Target, a hemerythrin-like metal-binding protein from Rhodospirillales: MIPRHAVIRWGEALLLGVGFVDHDHCEAVEMINRLAAATPPERLELTRTFTRHCVEHFAREEAMMVKTGFFALDPHRDEHRRVIAELEDVIRALEAGETCDEYFAVDLPQWFLEHRATMDYVTSGYALDHGWTE

Starting nanobody (VHH), numbered sequentially along the chain: EVQLVESGGGVVQPGGSLRLSCAASGFTLSNSYMYWYRQAAGIERELIASIGINGRKYYVDSVKGRFTISRDNSENTMYLQMNSLRAEDTGLYYCAAFPFGAEIPPGFYWGQGTLVTVSS

The predicted pose of the binder on its target:
Amino acid sequence: MIPRHAVIRWGEALLLGVGFVDHDHCEAVEMINRLAAATPPERLELTRTFTRHCVEHFAREEAMMVKTGFFALDPHRDEHRRVIAELEDVIRALEAGETCDEYFAVDLPQWFLEHRATMDYVTSGYALDHGWTE
Amino acid sequence: EVQLVESGGGVVQPGGSLRLSCAASGFTLSNSYMYWYRQAAGIERELIASIGINGRKYYVDSVKGRFTISRDNSENTMYLQMNSLRAEDTGLYYCAAFPFGAEIPPGFYWGQGTLVTVSS
């Protein structure tokens, strides 16, 4: 069976128009691509680094949602909590010697693309319509 | 035009079961993130379960293993099967939707709630 790798090509199609969001997403895509290409020994530290970047990005995005009064703050923040908990589970699995191949090749890239296309798209669009200038 | 209508609430003894339904109209449930929230007296409304567009399910720890979220796209209806009910499960249960289909504008929509009372 030929392994499948989910590779995300960064480009204009992924832009949402909010500067910090687009910057953080560009970094996230680089890390996701790195993780998909990583050998199992490399994954633990890369996943820890990716998780820290997610925590920081989610905090900035949630602050924007609060300031702009985003109507779906609760479900978007709940999805952020779910993803962080999932990443922490993956870290524990890697510490226990599991490789988590499908998570890195399929699940994580698919989550990013869906999340950007749905929740992040609406959140950033709403923020721009409601006075966010950064 | 968007409506979410919960049903199936009632009075049940501890250890009992209930099945809640959330019938959706005005949008396609399969293109939506769908949620069950619960509000107990004196507490803020809290998420208890969700099901994503790709069918990914999430449960808070207090209901995991006892509650099952599901959906029937052909009936445009979401369900919450609640087993092994406890007194602390008493509350008003709301369904909510975050749709991403092109048929309606972006929004976060709520049902009216259905009351679940677990008491002996």
């Amino acid at each position: 069976m030929i392994p499948r790798h989910a590779v995300i090509r960064w480009g204009e199609a992924l832009l949402l128009g909010v500067g910090f969001v687009d910057h953080d997403h560009c970094e996230a895509v680089e890390m996701i691509n790195r993780l998909a290409a990583a050998t199992p020994p490399e994954r633990l530290e890369l996943t820890r680094t990716f998780t820290r970047h997610c925590v920081e990005h989610f905090a900035r995005e949630e602050a924007m949602m609060v300031k702009t009064g985003f109507f779906a703050l609760d479900p978007h923040r709940d999805e952020h909590r779910r993803v962080i908990a999932e990443l922490e589970d993956v870290i524990r699995a890697l510490e226990a010697g599991e490789t988590c191949d499908e998570y890195f090749a399929v699940d994580l890239p698919q989550w990013f693309l869906e999340h950007r296309a749905t929740m992040d798209y609406v959140t950033s669009g709403y923020a721009l319509d409601h006075g966010w200038t950064e | 035009e968007v409506q979410l209508v919960e049903s199936g609430g009632g009075v049940v003894q501890p250890g009992g079961s209930l099945r809640l339904s959330c019938a959706a109209s005005g949008f396609t449930l399969s293109n939506s993130y769908m949620y069950w929230y619960r509000q107990a007296a004196g507490i803020e409304r809290e998420l208890i379960a969700s099901i994503g567009i790709n069918g990914r399910k999430y449960y808070v720890d207090s209901v995991k293993g006892r509650f099952t979220i599901s959906r029937d796209n052909s009936e445009n209806t979401m369900y919450l099967q609640m087993n092994s009910l406890r007194a602390e499960d008493t509350g008003l249960y709301y369904c909510a939707a975050f749709p991403f289909g092109a048929e309606i504008p972006p929004g976060f929509y709520w049902g009216q709630g259905t009351l679940v009372t677990v008491s002996s």

All structures and changes in binding described here were computed, and none was checked by experiment.

## Design 1: Y33I+N54K+Y58E+F98V

Against the starting sequence, Y33I+N54K+Y58E+F98V was predicted to lose heavily on binding. In the parent sequence, the binder's Tyr33 hydrogen-bonded to target Glu114 and Thr118, and its Phe98 lay against target Ala72, Pro75, Met119 and Val122. Binder Tyr58 rested on target Arg82, while Asn54 only grazed Glu114. The variant could not be placed reliably on the target. Removing three aromatic rings probably cost much of the packing, but no single mutation could be blamed.

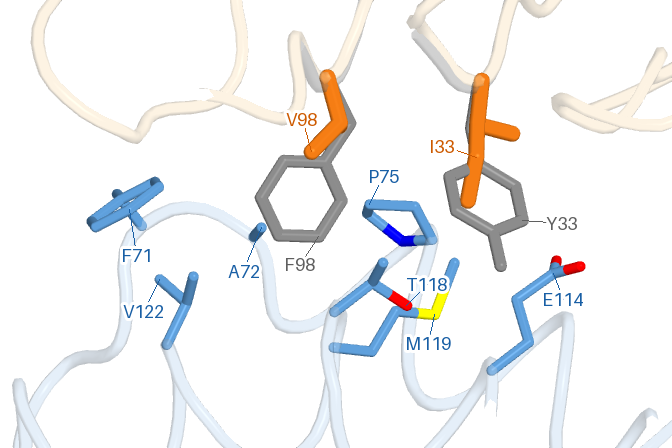
F98V and Y33I on the parent pose, with old side chains in gray, new ones in orange, and target residues including Pro75, Glu114 and Met119 in blue. Each close-up shows one of several predicted models, with close polar atoms joined by dashes; the text goes by what most predictions agree on, which may be fewer bonds.

## Design 2: P106G

The CDR3 mutation P106G greatly weakened predicted binding. The binder's Pro106 had packed against target Phe71, and with glycine there the model found no dependable binding mode. Proline restrains the backbone and glycine frees it, so the mutation may have both removed a contact and loosened the loop.

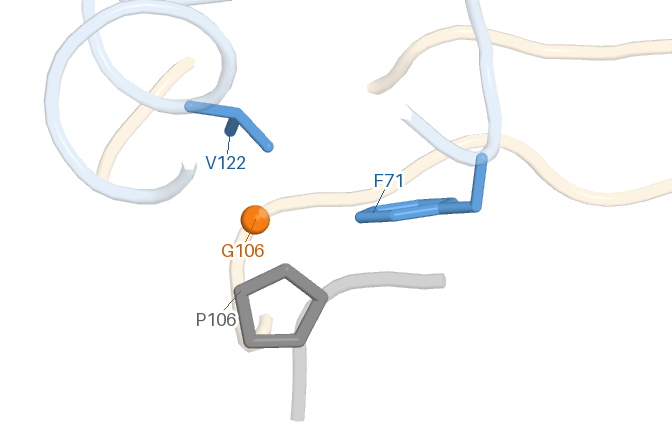
P106G with target Phe71 and Val122.

## Design 3: F100G

For the F100G variant, the modelled interface bound far worse. Phe100 in the binder's CDR3 had covered Thr118, Met119 and Val122 on a target helix. The variant had no well-defined position on the target, plausibly because glycine offered nothing to bury against this largely nonpolar patch.

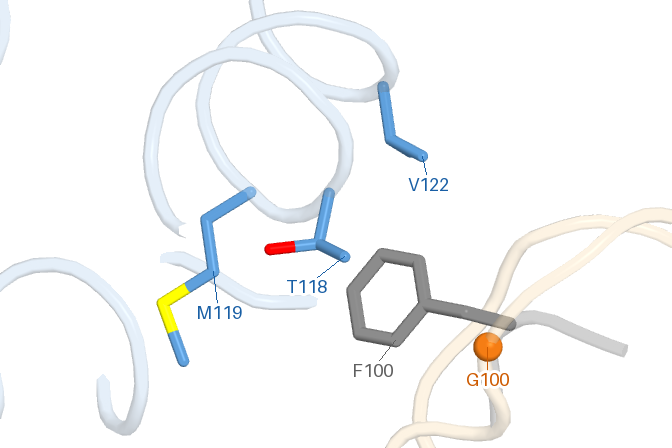
F100G on the parent pose, with target Thr118, Met119 and Val122.

## Design 4: G107V

G107V was predicted to make a much worse binder. Gly107 in CDR3 had only brushed target Phe71, so lost contact hardly explained why the variant gave no convincing complex. A bulky, branched valine may have crowded the loop or disfavored its backbone shape.

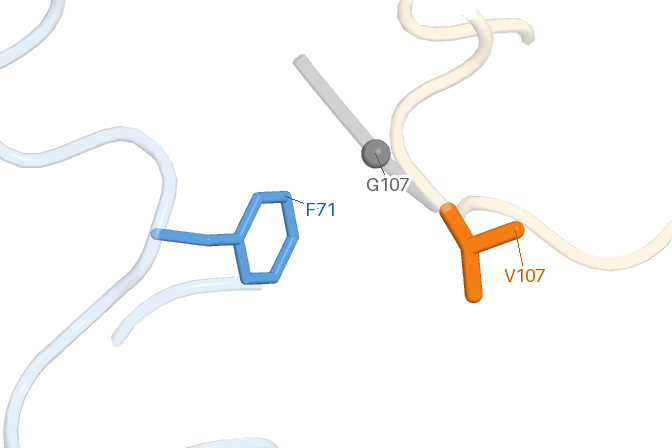
G107V beside target Phe71.

## Design 5: F108L

For the F108L variant, predicted affinity declined. Phe108 in CDR3 had touched target Ala72 and Pro75, whereas leucine kept only Pro75. New packing of binder Arg56 on target Arg82, and of binder Phe98 on target Phe71, apparently did not compensate. In this background, the smaller side chain seemed to fill the site less well. The starting sequence remained the parent.

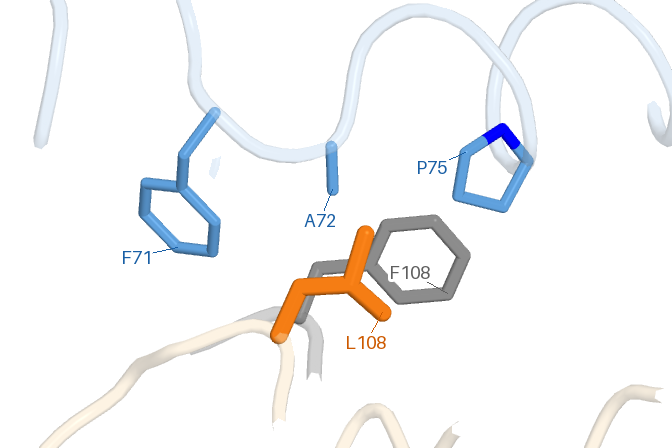
F108L with target Phe71, Ala72 and Pro75.

## Design 6: N54S

Against the parent sequence, the N54S variant won on predicted affinity. Asn54 in CDR2 had scarcely reached target Glu114, but serine formed a hydrogen bond to it. The short side chain probably put its hydroxyl in a better position to meet the carboxylate. N54S was carried forward.

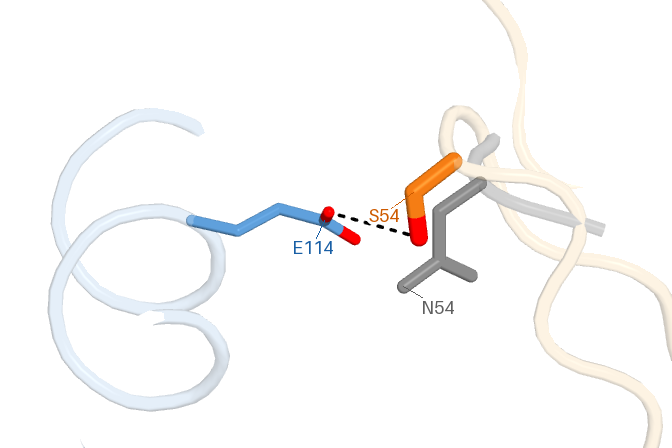
N54S beside target Glu114.

## Design 7: P99N

P99N was predicted to beat the parent sequence on binding. Neither proline nor asparagine at this CDR3 position made lasting contact with the target. Elsewhere, binder Phe98 gained packing on target Phe70 and binder Pro106 on target Val122, while binder Tyr33 lost its hydrogen bond to target Thr118. The benefit was presumably indirect, with removal of the proline letting the loop settle differently. P99N joined N54S in the parent sequence.

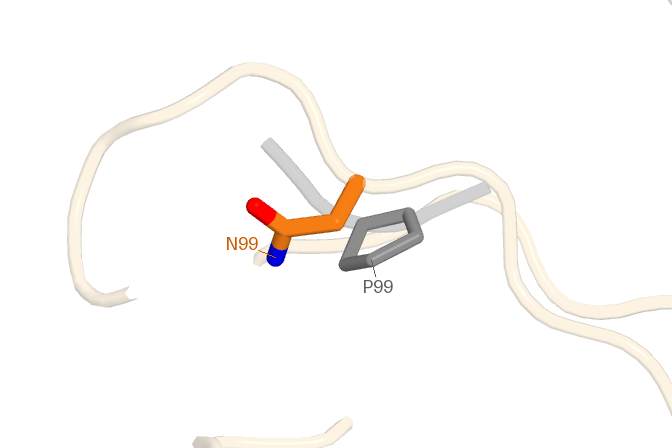
P99N, with no target residue near enough to be drawn.

## Design 8: Y33H

The CDR1 mutation Y33H left predicted binding about as it was. Histidine preserved the packing on target Glu114 and Met119 but dropped tyrosine's hydrogen bond to Glu114, and binder Ile53 gained contact with target Thr118. The loss and gain may have balanced. The parent sequence was retained.

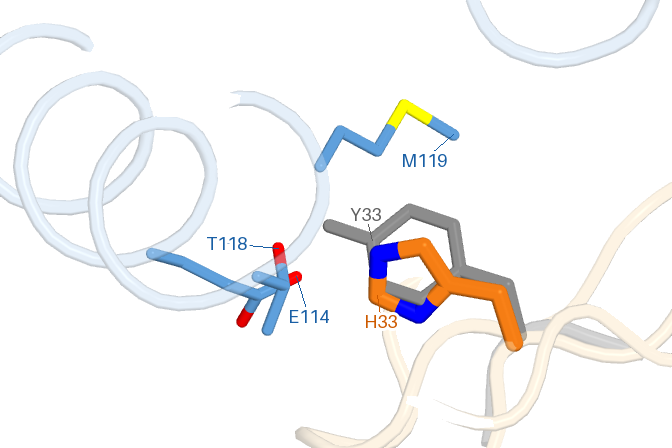
Y33H with target Glu114, Thr118 and Met119.

## Design 9: Y35R

Y35R made for a far worse binder in the predictions. The binder's Tyr35 had rested against target Pro75, a favorable pairing of an aromatic ring with proline. No reliable complex emerged with arginine, whose flexible, charged side chain was probably a poor substitute for that flat surface.

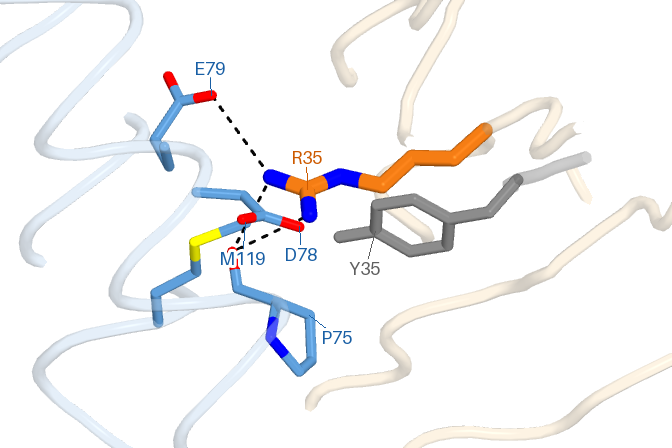
Y35R with target Pro75, Asp78, Glu79 and Met119.

## Design 10: I53L

For the I53L variant, computed affinity held roughly steady. Ile53 in CDR2 had lightly touched target Glu114 and Thr118, and leucine grazed only Thr118. Binder Ser54 also lost its hydrogen bond to Glu114 at no clear cost, so that bond may not have been the whole reason N54S helped. I53L was not kept.

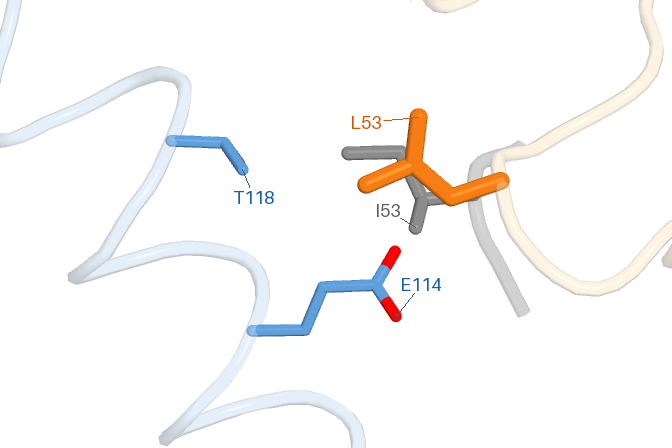
I53L with target Glu114 and Thr118.

## Design 11: Y33H+G52L+G107S+F108L

Against the parent sequence, Y33H+G52L+G107S+F108L came out ahead on predicted affinity. Binder Leu52 packed against target Glu114, where glycine had made no steady contact. Binder His33 kept the packing on target Glu114 and Met119 and exchanged the Glu114 hydrogen bond for packing and a hydrogen bond with Thr118. In CDR3, Leu108 reached target Phe71, Ala72 and Pro75, where the parent's phenylalanine touched only Pro75. Ser107, like glycine, just skimmed Phe71.

Elsewhere, binder Tyr35 gained packing on target Met119, framework Tyr37 hydrogen-bonded to target Asp78, and binder Ser54 added a backbone hydrogen bond with Glu114. Binder Phe98 lost contact with Pro75.

Y33H alone had tied and F108L alone had lost in an earlier background, so their effects may have depended on their neighbors, and no single mutation could be credited. All four entered the parent sequence.

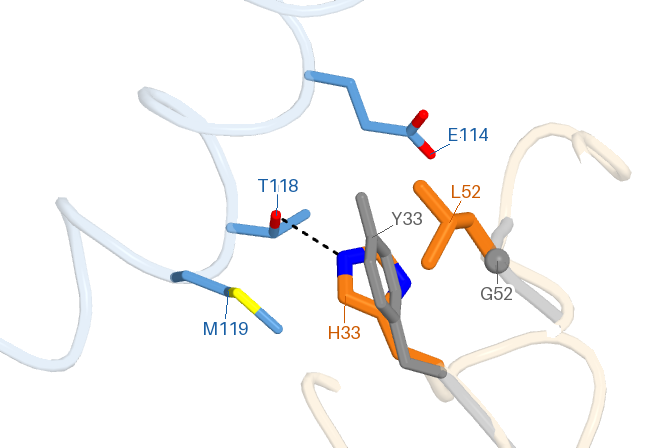
Y33H and G52L with target Glu114, Thr118 and Met119.

## Design 12: F98Y

F98Y was predicted to roughly tie with the parent sequence on binding. Tyrosine at this CDR3 position kept the contacts with target Phe71, Ala72, Met119 and Val122 and lost the one with Phe70. The ring apparently did much the same job with a hydroxyl attached, and Phe98 was retained.

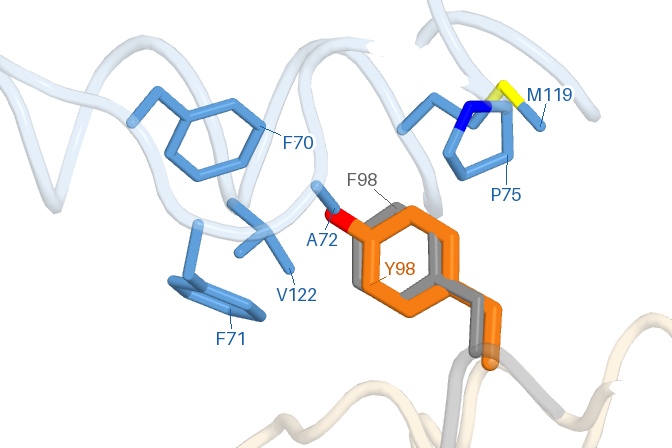
F98Y among target Phe70, Phe71, Ala72, Met119 and Val122.

## Design 13: F98M

F98M in CDR3 left modelled binding essentially unchanged. Methionine covered the same target residues as tyrosine had, again without Phe70. Binder Ile53 gained a backbone hydrogen bond with target Glu114, and binder Tyr35 lost its packing on target Met119. The site seemed to need nonpolar bulk and reach more than an aromatic ring. F98M was not carried forward.

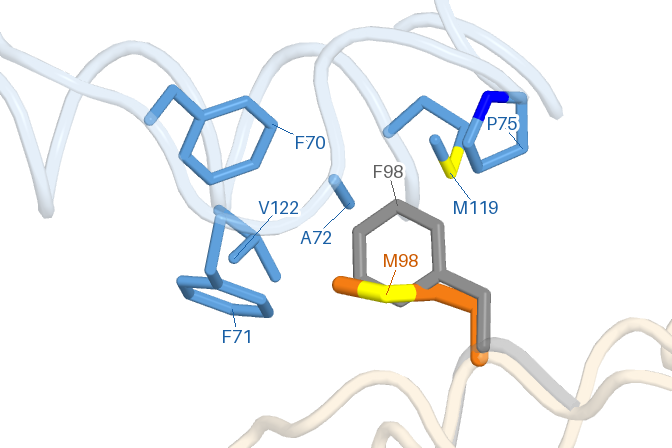
F98M among target Phe70, Phe71, Ala72, Met119 and Val122.

## Design 14: Y58E

Y58E was predicted to make a worse binder. Tyr58 in CDR2 had packed against target Arg82, and glutamate kept that contact and added a salt bridge. However, binder Arg56 lost its own salt bridge to target Asp107. Trading one ion pair for another may not have repaid the loss of the ring or the cost of stripping water from a carboxylate.

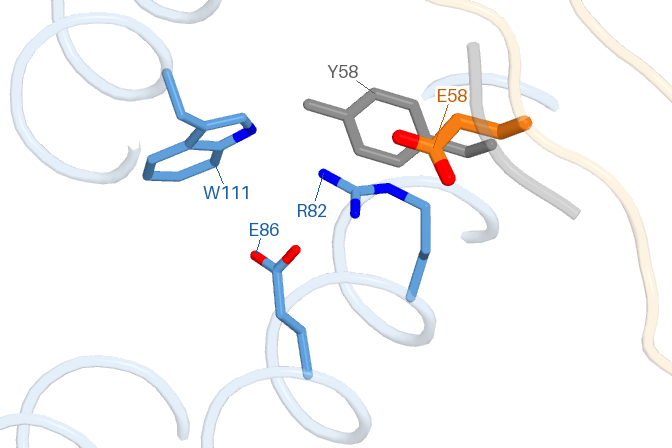
Y58E with target Arg82, Glu86 and Trp111.

## Design 15: Y35I

For the Y35I variant, predicted affinity fell sharply. The binder's Tyr35 had spanned target Pro75 and Met119, and the isoleucine variant could not be positioned with any certainty. Together with Y35R, this suggested that the site depended on the shape and reach of tyrosine, which hydrophobicity alone did not replace.

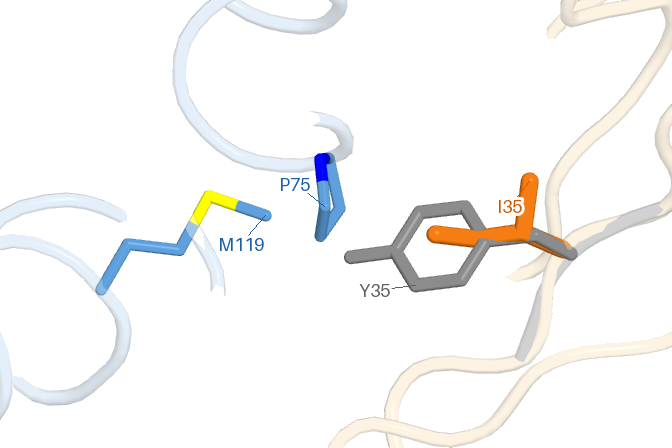
Y35I on the parent pose, with target Pro75 and Met119.

## Design 16: R56E+Y58H+F98Y+L108I

Against the parent sequence, R56E+Y58H+F98Y+L108I lost by a wide margin on predicted affinity. Binder Arg56 had formed a salt bridge with target Asp107 and a hydrogen bond with Gln110. Binder Tyr58 had rested on target Arg82, and binder Phe98 and Leu108 had shared the target's Phe71 and Ala72. The variant yielded no trustworthy complex. Charge reversal near Asp107 was a plausible cause, and F98Y alone had been tolerated, but the other three mutations were not tested separately.

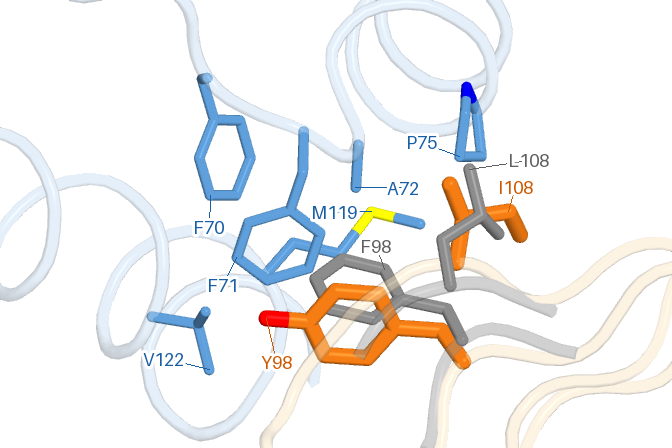
F98Y and L108I on the parent pose, with target residues including Phe71, Ala72, Pro75 and Met119.

## Final design

Design 11 was the best overall, with far better predicted binding than the starting nanobody. It carried Y33H+G52L+N54S+P99N+G107S+F108L.

Final sequence: EVQLVESGGGVVQPGGSLRLSCAASGFTLSNSHMYWYRQAAGIERELIASILISGRKYYVDSVKGRFTISRDNSENTMYLQMNSLRAEDTGLYYCAAFNFGAEIPPSLYWGQGTLVTVSS

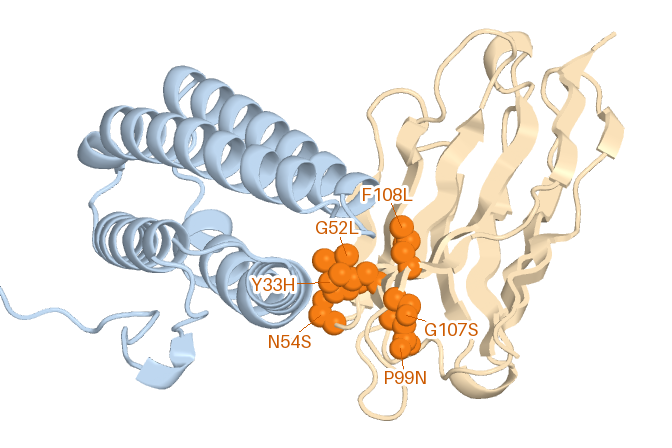
The whole final complex, with the target in pale blue, the binder in pale orange, and side chains that differ from the start as orange spheres.

## What the predictions favored

The predictions favored broad nonpolar cover of the target's Phe70 to Ala72 loop, Pro75, Met119 and Val122. The binder supplied this through Tyr35, Phe100, Pro106 and a large side chain at 98, where phenylalanine, tyrosine and methionine performed alike. Leucine at 108 was favored only in combination with other mutations.

Polar partners surrounded that core: binder His33 for target Thr118, Tyr37 for Asp78, Ser54 for Glu114, and Arg56 for Asp107 and Gln110. Binder Leu47, Leu52 and Tyr58 packed against target Asp78, Glu114 and Arg82, respectively. Asparagine was preferred to proline at binder position 99, despite making no steady contact.

The binder changes to avoid, by these predictions, were glycine at 100 or 106, valine at 107, arginine or isoleucine at 35, and glutamate at 58, even though the last offered a new salt bridge.